# Side-chain replacements in a nanobody against a Vibrio VRR-NUC domain-containing protein

The target was a VRR-NUC domain-containing protein from Vibrio.

Target sequence: MSSVFDSALDALIQSKSSKRGLKYSKADSSPTRVEREAPEQKALVDWANVTTIAGYRIGEYLTHVPNEGKRGPLAQKQFKELGGKAGYPDLILDIPTKKYHGLRIEMKPPRQYRSKLSPAQKEWQERLNKVGYLAVVCYGLEEARSVIGAYLDSSD

Starting nanobody, numbered sequentially along the chain: QVQLQESGGGLVQAGGSLRLSCTVSGRTFNVYTLGWFRQAAGKGREFVAAMSVIFGNTYHTDSVKGRFTISKDSAKNTMYLQMNSLKPEDTAVYYCAHSDSVTGFLVPEDVDNWGQGTQVTVSS

Predicted complex (target, then binder):
């Protein structure tokens, strides 16, 4: 019990105290929010594709929902006409547990960048948790790995 | 929209015990971590203890490990900090805090809301 918490916390502390996981040039402009968040999400997907927990190959059940990014006017119209909704979490883990129907992860860059949920993202977090999913925000790879591990270990 | 109300602070002799309480109310859908920070006079707020309300994991800073225990009573929407073997260096204003972190780790920059604080004074 405390060892699982200590391990997750140690990983988080290491992530916060390490040198930058992303390379930025202060002589240039700062990366956009997407540029800061995408390397963390890719690393999570790579980890998921080689990781088995509780008998599940994580990468077989973890999928990306491409709700971010710019669309031209035509593509945006088609997105809405086909029922696309802004703010849905970036990642779905479709493994149920005793307590939850599944896990939904909104990925953010590391906490030093102080990203906040948009109103649409907040609404989806509330909606999903109300109907029995676990919807959370994860700031970087280490938080997301810890959440997936703890989620699959939770039985109560 | 989250309200945090602390209680249980006071004056106590070294070696004594206190239990702090933090009652949580309001729109709590994103309250994933609850914790305690403290601020001694002239210093910044330092992390004391936290718990993940989703997964039940707890964390205590090294200087309080073995002496302080964080816990929760979900029926009362209340988090506790049991403080035993108190030392004069534990004297501080203690703050309840919450965040949307799911791992139970908090730094002041990640806190979404703070309580008003409760004074703990440990006399030698």
């Amino acid at each position: 019990m405390s060892s699982v918490f200590d391990s997750a916390l140690d990983a988080l502390i290491q992530s916060k105290s390490s040198k930058r996981g992303l390379k930025y040039s202060k002589a240039d402009s700062s990366p956009t929010r997407v540029e800061r968040e995408a390397p963390e999400q890719k690393a999570l997907v790579d980890w998921a594709n080689v990781t088995t927990i509780a008998g599940y190959r994580i990468g077989e059940y973890l999928t990306h929902v491409p709700n971010e990014g710019k669309r031209g006017p035509l593509a945006q119209k088609q997105f809405k006409e086909l029922g696309g909704k802004a703010g849905y979490p970036d990642l779905i883990l479709d493994i149920p547990t005793k307590k939850y129907h599944g896990l939904r992860i909104e990925m953010k860059p590391p906490r030093q960048y102080r990203s906040k949920l948009s109103p649409a993202q907040k609404e989806w977090q509330e909606r999903l948790n109300k109907v029995g999913y676990l919807a959370v925000v994860c700031y970087g790879l280490e938080e997301a790995r810890s959440v997936i591990g703890a989620y699959l270990d939770s039985s109560d | 929209q989250v309200q945090l109300q602390e209680s249980g602070g006071g004056l106590v002799q070294a070696g004594g015990s206190l239990r702090l309480s933090c009652t949580v109310s309001g729109r709590t859908f994103n309250v994933y971590t609850l914790g305690w920070f403290r601020q001694a006079a002239g210093k910044g707020r330092e992390f004391v203890a936290a718990m993940s309300v989703i997964f039940g994991n707890t964390y205590h800073t090294d200087s309080v490990k073995g002496r302080f225990t964080i816990s929760k009573d979900s029926a009362k929407n209340t988090m506790y900090l049991q403080m035993n073997s108190l030392k004069p260096e534990d004297t501080a204003v203690y703050y309840c805090a919450h965040s949307d972190s799911v791992t139970g780790f908090l730094v002041p920059e990640d806190v979404d809301n703070w309580g008003q604080g409760t004074q703990v004074t440990v006399s030698s």

Nothing was measured at the bench; all structures and effects on binding were computed predictions.

## Step 1. F29R and T58F

For the F29R/T58F variant, the predicted result was a loss of binding relative to the starting design, which remained the current lead. In the binder, Phe29 of CDR1 had rested against target Glu126, while Thr58 of CDR2 had made no lasting contact. Arginine might seem a natural partner for glutamate, but the variant could not be placed reliably on the target, and either replacement could have been responsible.

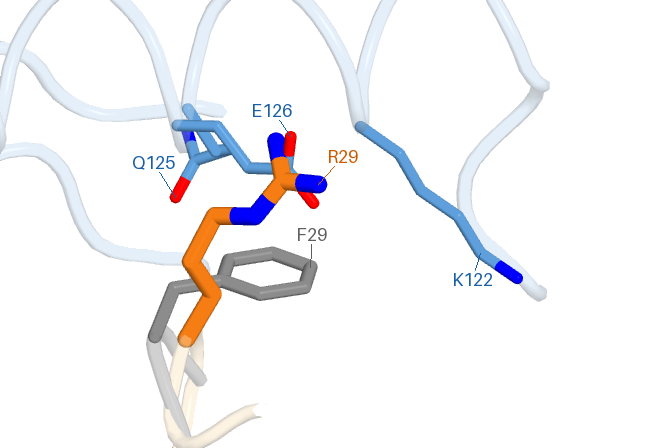
F29R is shown near target Lys122, Gln125 and Glu126, with the variant laid onto the earlier pose, the old side chain gray, the new one orange and target residues blue. In every panel, a dashed line is a polar contact in that particular model; the discussion ignores those that don't recur across predictions.

## Step 2. F29K and N57L

When introduced together, F29K and N57L were predicted to impair binding. The binder lost the ring that had lain against target Glu126, and its CDR2 residue Asn57, which had touched target Phe5, became hydrophobic. Again no dependable pose emerged. Both variants with a positive charge at position 29 had now fared worse, suggesting that the ring was useful, although each carried a second replacement.

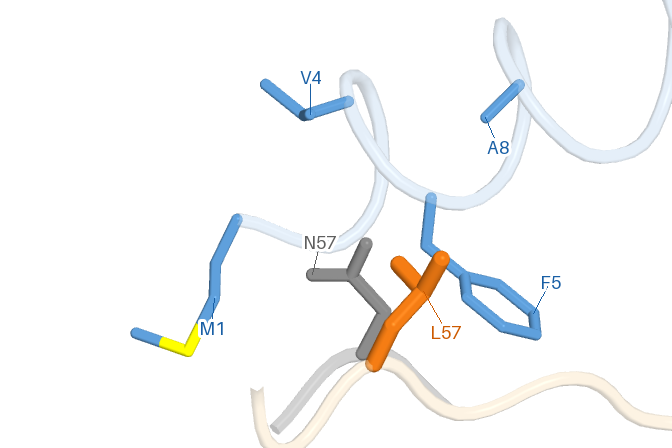
N57L is shown near target Met1, Val4, Phe5 and Ala8, with the variant laid onto the earlier pose.

## Step 3. R27Q

Predicted binding after R27Q was on par with that of the current lead, which was retained. Arg27, in the binder's CDR1, had formed a salt bridge with target Glu126; the neutral glutamine only grazed that residue. The bridge therefore appeared to contribute little, as is common when water competes for both charged groups.

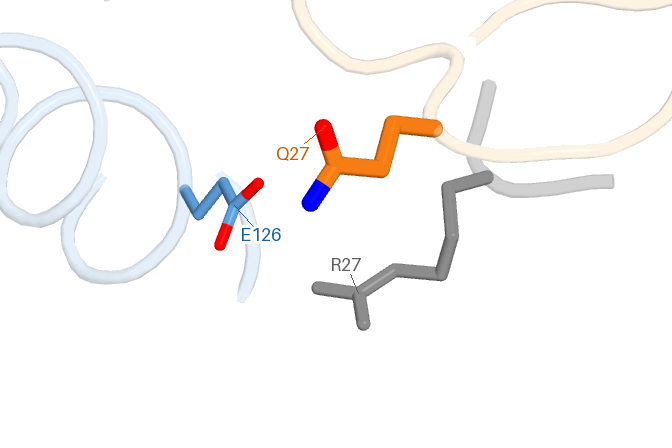
R27Q is shown beside target Glu126.

## Step 4. S101K

Once S101K was made, the binder was expected to grip the target more tightly, and this variant became the current lead. Ser101 of CDR3 had scarcely reached target Arg111, whereas the longer lysine lay against both Arg111 and Glu143. Its methylene chain probably supplied contact surface, and its charge may have suited the glutamate, although no salt bridge was seen.

The binder also shifted, bringing its Thr103 against target Ser146. It gave up the Arg27 bridge to target Glu126, along with the contacts of its Asn57 and Tyr59 with target Phe5 and Leu9, respectively.

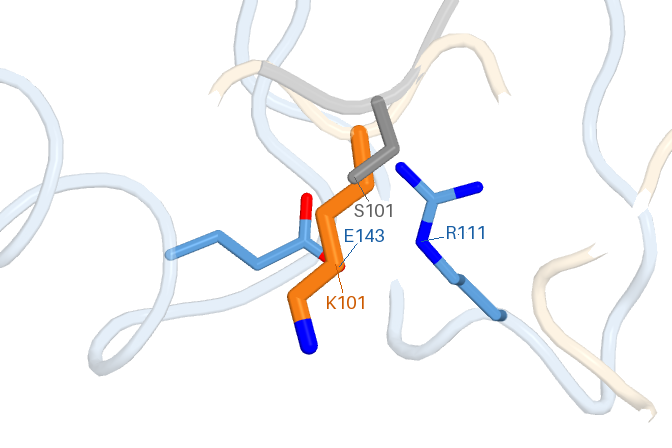
S101K is shown with target Arg111 and Glu143.

## Step 5. Y32N and E109L

The prediction for Y32N with E109L was a large improvement in binding, and both were carried into the current lead. Binder Tyr32, in CDR1, had by then only brushed target Gln125, Ala135 and Val136, and the asparagine made no persistent contact. In CDR3, Glu109 had lacked a stable partner, but leucine settled against target Arg111 and Gln112.

These polar residues have hydrocarbon stems that a nonpolar side chain can cover. That new packing was a plausible source of the gain, though a contribution from Y32N could not be excluded.

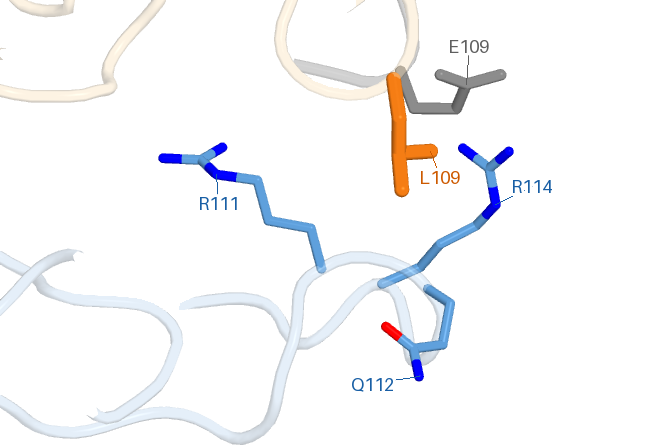
E109L is shown with target Arg111, Gln112 and Arg114.

## Step 6. T103S and D110W

Judged against the current lead, the modelled hold of the T103S/D110W variant was far looser. Binder Thr103 had packed against target Ser146 and Val147. Binder Asp110 had lain against target Arg111 and formed a salt bridge with it, despite the like charge of target Glu143 nearby. The replacements removed a methyl group from one CDR3 site and exchanged charge for bulk at the other. With no reliable pose for the variant, their effects could not be separated.

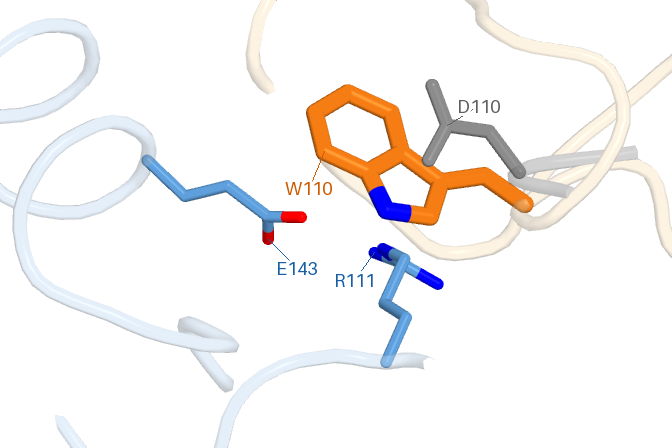
D110W is shown near target Arg111 and Glu143, with the variant laid onto the earlier pose.

## Step 7. F55E and N57F

For F55E combined with N57F, the computed result was a large loss of binding relative to the current lead. Phe55, in the binder's CDR2, had occupied a hydrophobic patch formed by target Leu134, Ala150 and Tyr151, while Asn57 had only skimmed Ala150. The variant had no well-defined placement. Burying a carboxylate against nonpolar groups is costly, so F55E was the likelier cause, and a ring two positions along did not rescue the variant.

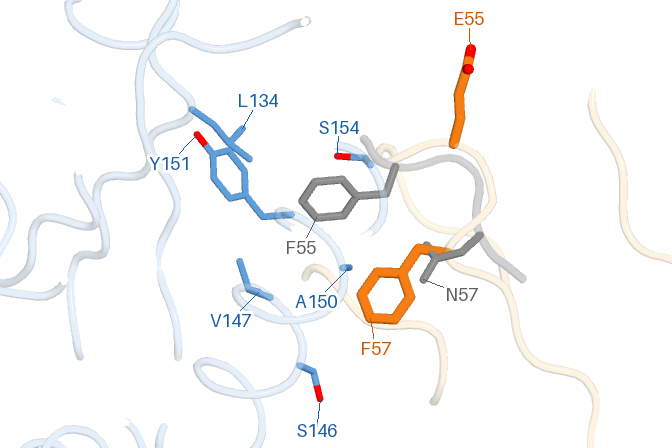
F55E and N57F are shown near target Leu134, Ala150, Tyr151 and neighboring residues, with the variant laid onto the earlier pose.

## Step 8. K101S and L109E

When introduced into the current lead, the reversions K101S and L109E were predicted to impair binding. Binder Lys101 had rested on target Glu143, but serine hardly reached either Glu143 or Arg111. Glutamate at binder position 109 gave up the leucine's packing against target Arg111 and Gln112 and merely grazed Arg114.

As the binder moved, its Arg27 regained the bridge to target Glu126 and its Phe29 met Gln125 and Glu126, but its Thr103 left Ser146 and Val147. The CDR1 gains apparently did not repay the CDR3 losses. Since Asn32 was present in both designs, the comparison supported the value of Lys101 and Leu109 as a pair.

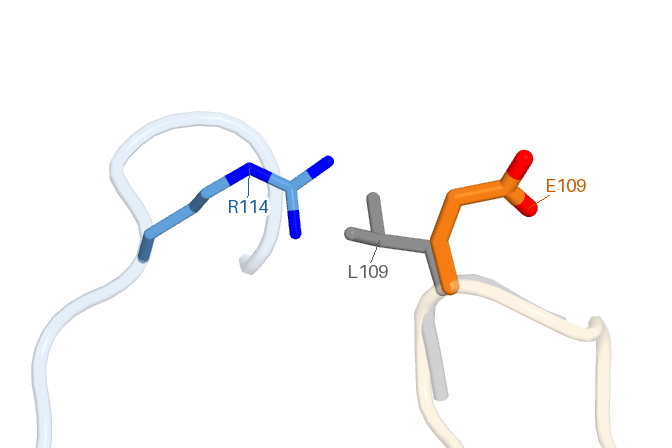
L109E is shown beside target Arg114, with the old binder laid onto the new pose.

## Step 9. D100P and L109I

Predicted binding after D100P and L109I was far worse than that of the current lead. Asp100, in the binder's CDR3, had formed a salt bridge with target Arg111, which proline only brushed. Isoleucine at binder position 109 kept the contact with target Gln112 but lost that with Arg111, and the pose changed. Both replacements thus withdrew from the same arginine, a likely reason for the decline. Proline may also have distorted the loop by restricting its backbone.

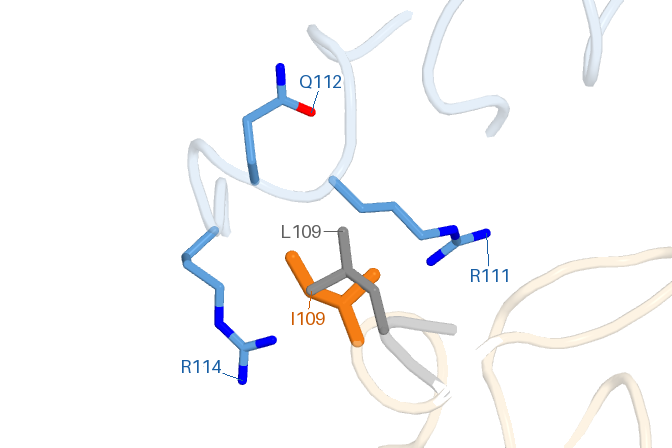
L109I is shown with target Arg111, Gln112 and Arg114.

## Step 10. S52N and F105R

Once S52N and F105R were made, the binder was expected to grip the target more tightly, and the variant became the current lead. Neither position 52 in CDR2 nor position 105 in CDR3 made lasting contact with the target, before or after, so local contacts did not explain the gain.

The pose shifted, however: binder Arg27 again bridged to target Glu126, and binder Phe29 gained packing against target Leu117 and Gln125. The effect may have been indirect, through loop shape, and could not be assigned to either replacement alone.

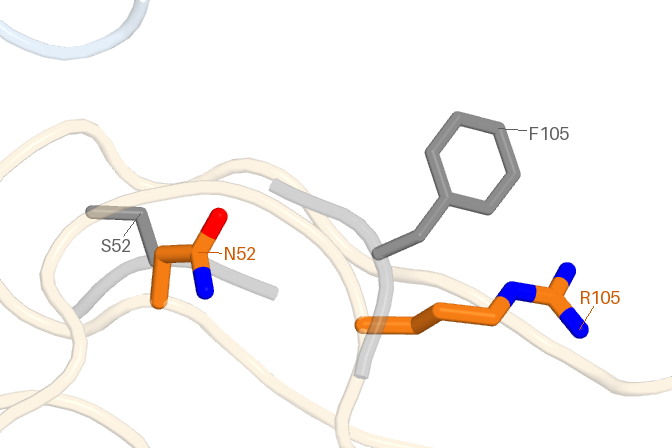
S52N and F105R are shown, with no target residue close enough to be drawn.

## Step 11. F29Y and T103S

The prediction for F29Y with T103S was a large impairment of binding. Binder Phe29 had nestled among target Leu117, Lys122, Gln125 and Glu126; in the shifted pose, tyrosine retained only Lys122 and Glu126. Serine at binder position 103 preserved the threonine's hydrogen bond to target Ser146 but lost its packing against Ser146 and Val147. Although both replacements were conservative, an added hydroxyl and a missing methyl together appeared enough to spoil a close fit.

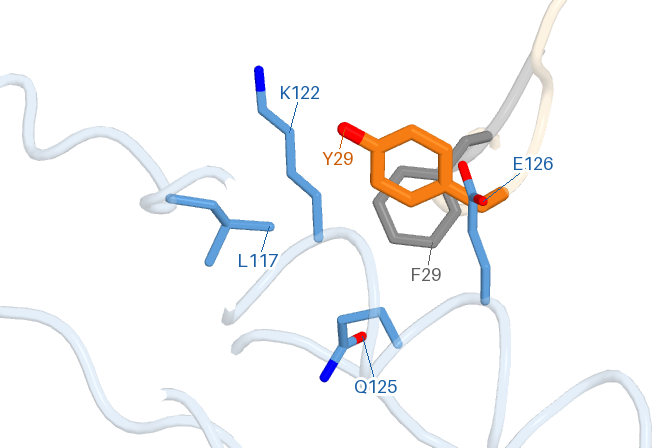
F29Y is shown with target Leu117, Lys122, Gln125 and Glu126.

## Step 12. F29L and L109T

Judged against the current lead, the modelled hold of the F29L/L109T variant was much looser, and its position on the target was uncertain. Leucine at binder position 29 remained hydrophobic but lacked the flat ring that had lain between target Leu117 and the helix bearing Glu126. Threonine at position 109 was shorter and more polar than the leucine that had covered target Arg111 and Gln112. Reduced packing at either site could have accounted for the result.

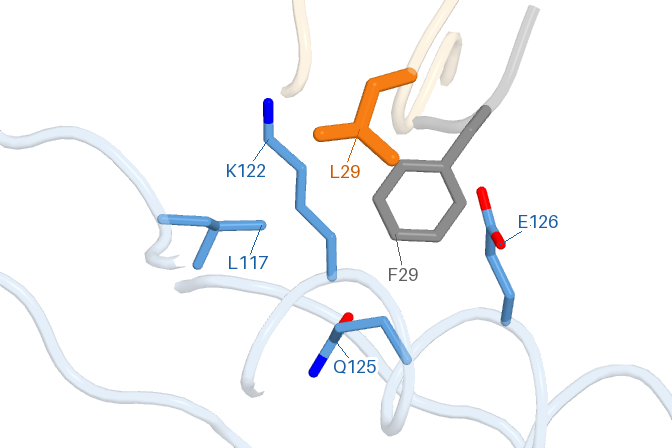
F29L is shown near target Leu117, Lys122, Gln125 and Glu126, with the variant laid onto the earlier pose.

## Step 13. F55Y and L109E

For the F55Y/L109E variant, the computed result was a large loss of binding relative to the current lead. Binder Phe55 had contacted target Leu134, Ala150, Tyr151 and Ser154, and tyrosine brought a hydroxyl to this mostly nonpolar site. Glutamate again displaced the binder leucine that had rested on target Arg111 and Gln112. No convincing pose was found. Because L109E had also accompanied a loss in step 8, intolerance of tyrosine at position 55 was not established.

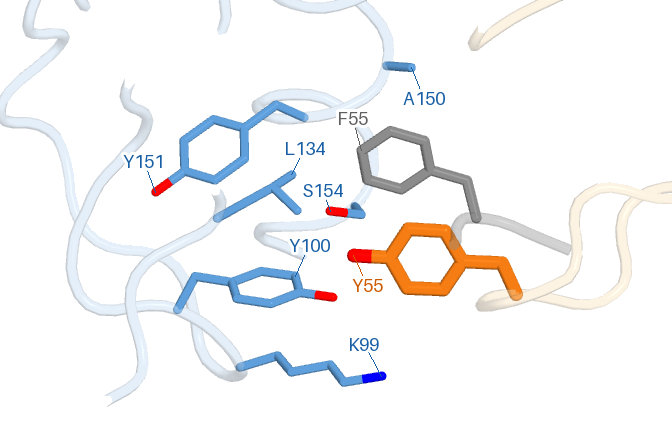
F55Y is shown near target Tyr100, Leu134, Ala150, Tyr151 and Ser154, with the variant laid onto the earlier pose.

## Step 14. F29Y and D110W

When introduced together, F29Y and D110W were predicted to impair binding severely. As in step 11, binder Tyr29 kept target Lys122 and Glu126 but lost Leu117 and Gln125. Tryptophan at binder position 110 still lay against target Arg111 and removed the like charge near Glu143, but it could not form the salt bridge.

Elsewhere, binder Phe55 left target Ser154, binder Thr103 lost its hydrogen bond to Ser146, and binder Leu109 came away from Arg111. Any relief of charge repulsion seemed to be outweighed by these losses.

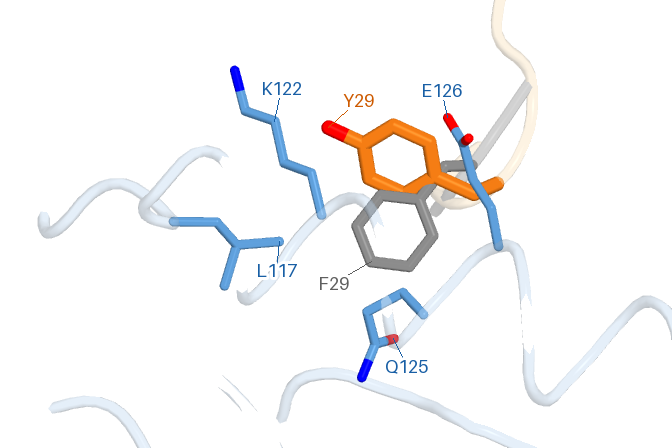
F29Y is shown with target Leu117, Lys122, Gln125 and Glu126, with the old binder laid onto the new pose.

## Step 15. I54V and D110T

Predicted binding after I54V and D110T was far worse than that of the current lead. Ile54, in the binder's CDR2, had packed against target Leu134, and valine was shorter by one carbon. Threonine at binder position 110 lacked the charge that had paired with target Arg111. The variant gave no trustworthy pose. Every variant lacking Asp110 had fared much worse, consistent with an important salt bridge, though none had changed that residue alone.

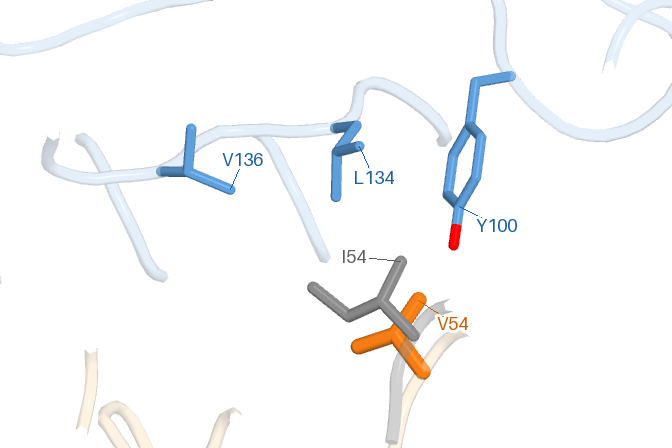
I54V is shown near target Tyr100, Leu134 and Val136, with the variant laid onto the earlier pose.

## The final design

The best design overall was the lead from step 10, carrying Y32N, S52N, S101K, F105R and E109L. It was predicted to bind far better than the starting nanobody, with moderate confidence in the modelled interface.

Final sequence: QVQLQESGGGLVQAGGSLRLSCTVSGRTFNVNTLGWFRQAAGKGREFVAAMNVIFGNTYHTDSVKGRFTISKDSAKNTMYLQMNSLKPEDTAVYYCAHSDKVTGRLVPLDVDNWGQGTQVTVSS

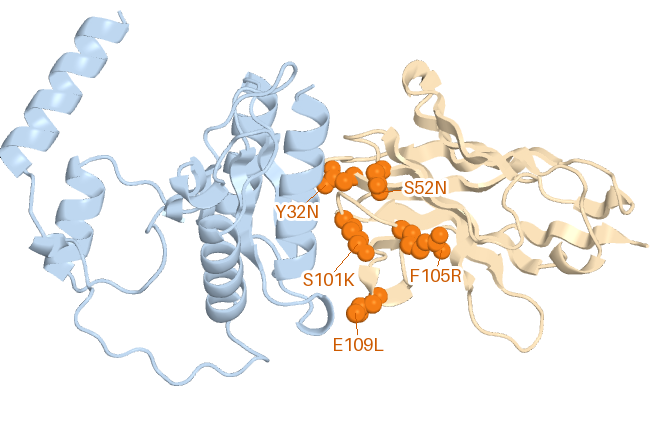
The whole final complex is shown with the target pale blue, the binder pale orange and the side chains that differ from the start as orange spheres.

## What the target wanted from a binder

The predictions favored a CDR3 that surrounded target Arg111 with both charge and packing. Binder Asp100 and Asp110 supplied salt bridges, and Asp100 also hydrogen-bonded to target Tyr139. The long Lys101 lay against Arg111, and the nonpolar Leu109 covered Arg111 and Gln112. Between these binder positions, Val102 rested on target Val136 and Val147, while Thr103 offered both a hydroxyl for Ser146 and packing against Ser146 and Val147.

In the other loops, the favored side chains were hydrophobic: binder Ile54 and Phe55 around target Leu134, with the ring extending to Ala150, Tyr151 and Ser154, and binder Phe29 among target Leu117, Lys122, Gln125 and Glu126. The salt bridge from binder Arg27 appeared dispensable, at least in the starting design.

The predictions disfavored variants that put a charge in place of either phenylalanine, removed either CDR3 aspartate, or shortened the side chain at binder position 54, 101 or 103. Even close substitutes for Phe29, Phe55 and Leu109 appeared only in poorer designs. Because these replacements were made in pairs, the evidence supported the arrangement as a whole more firmly than any single preference.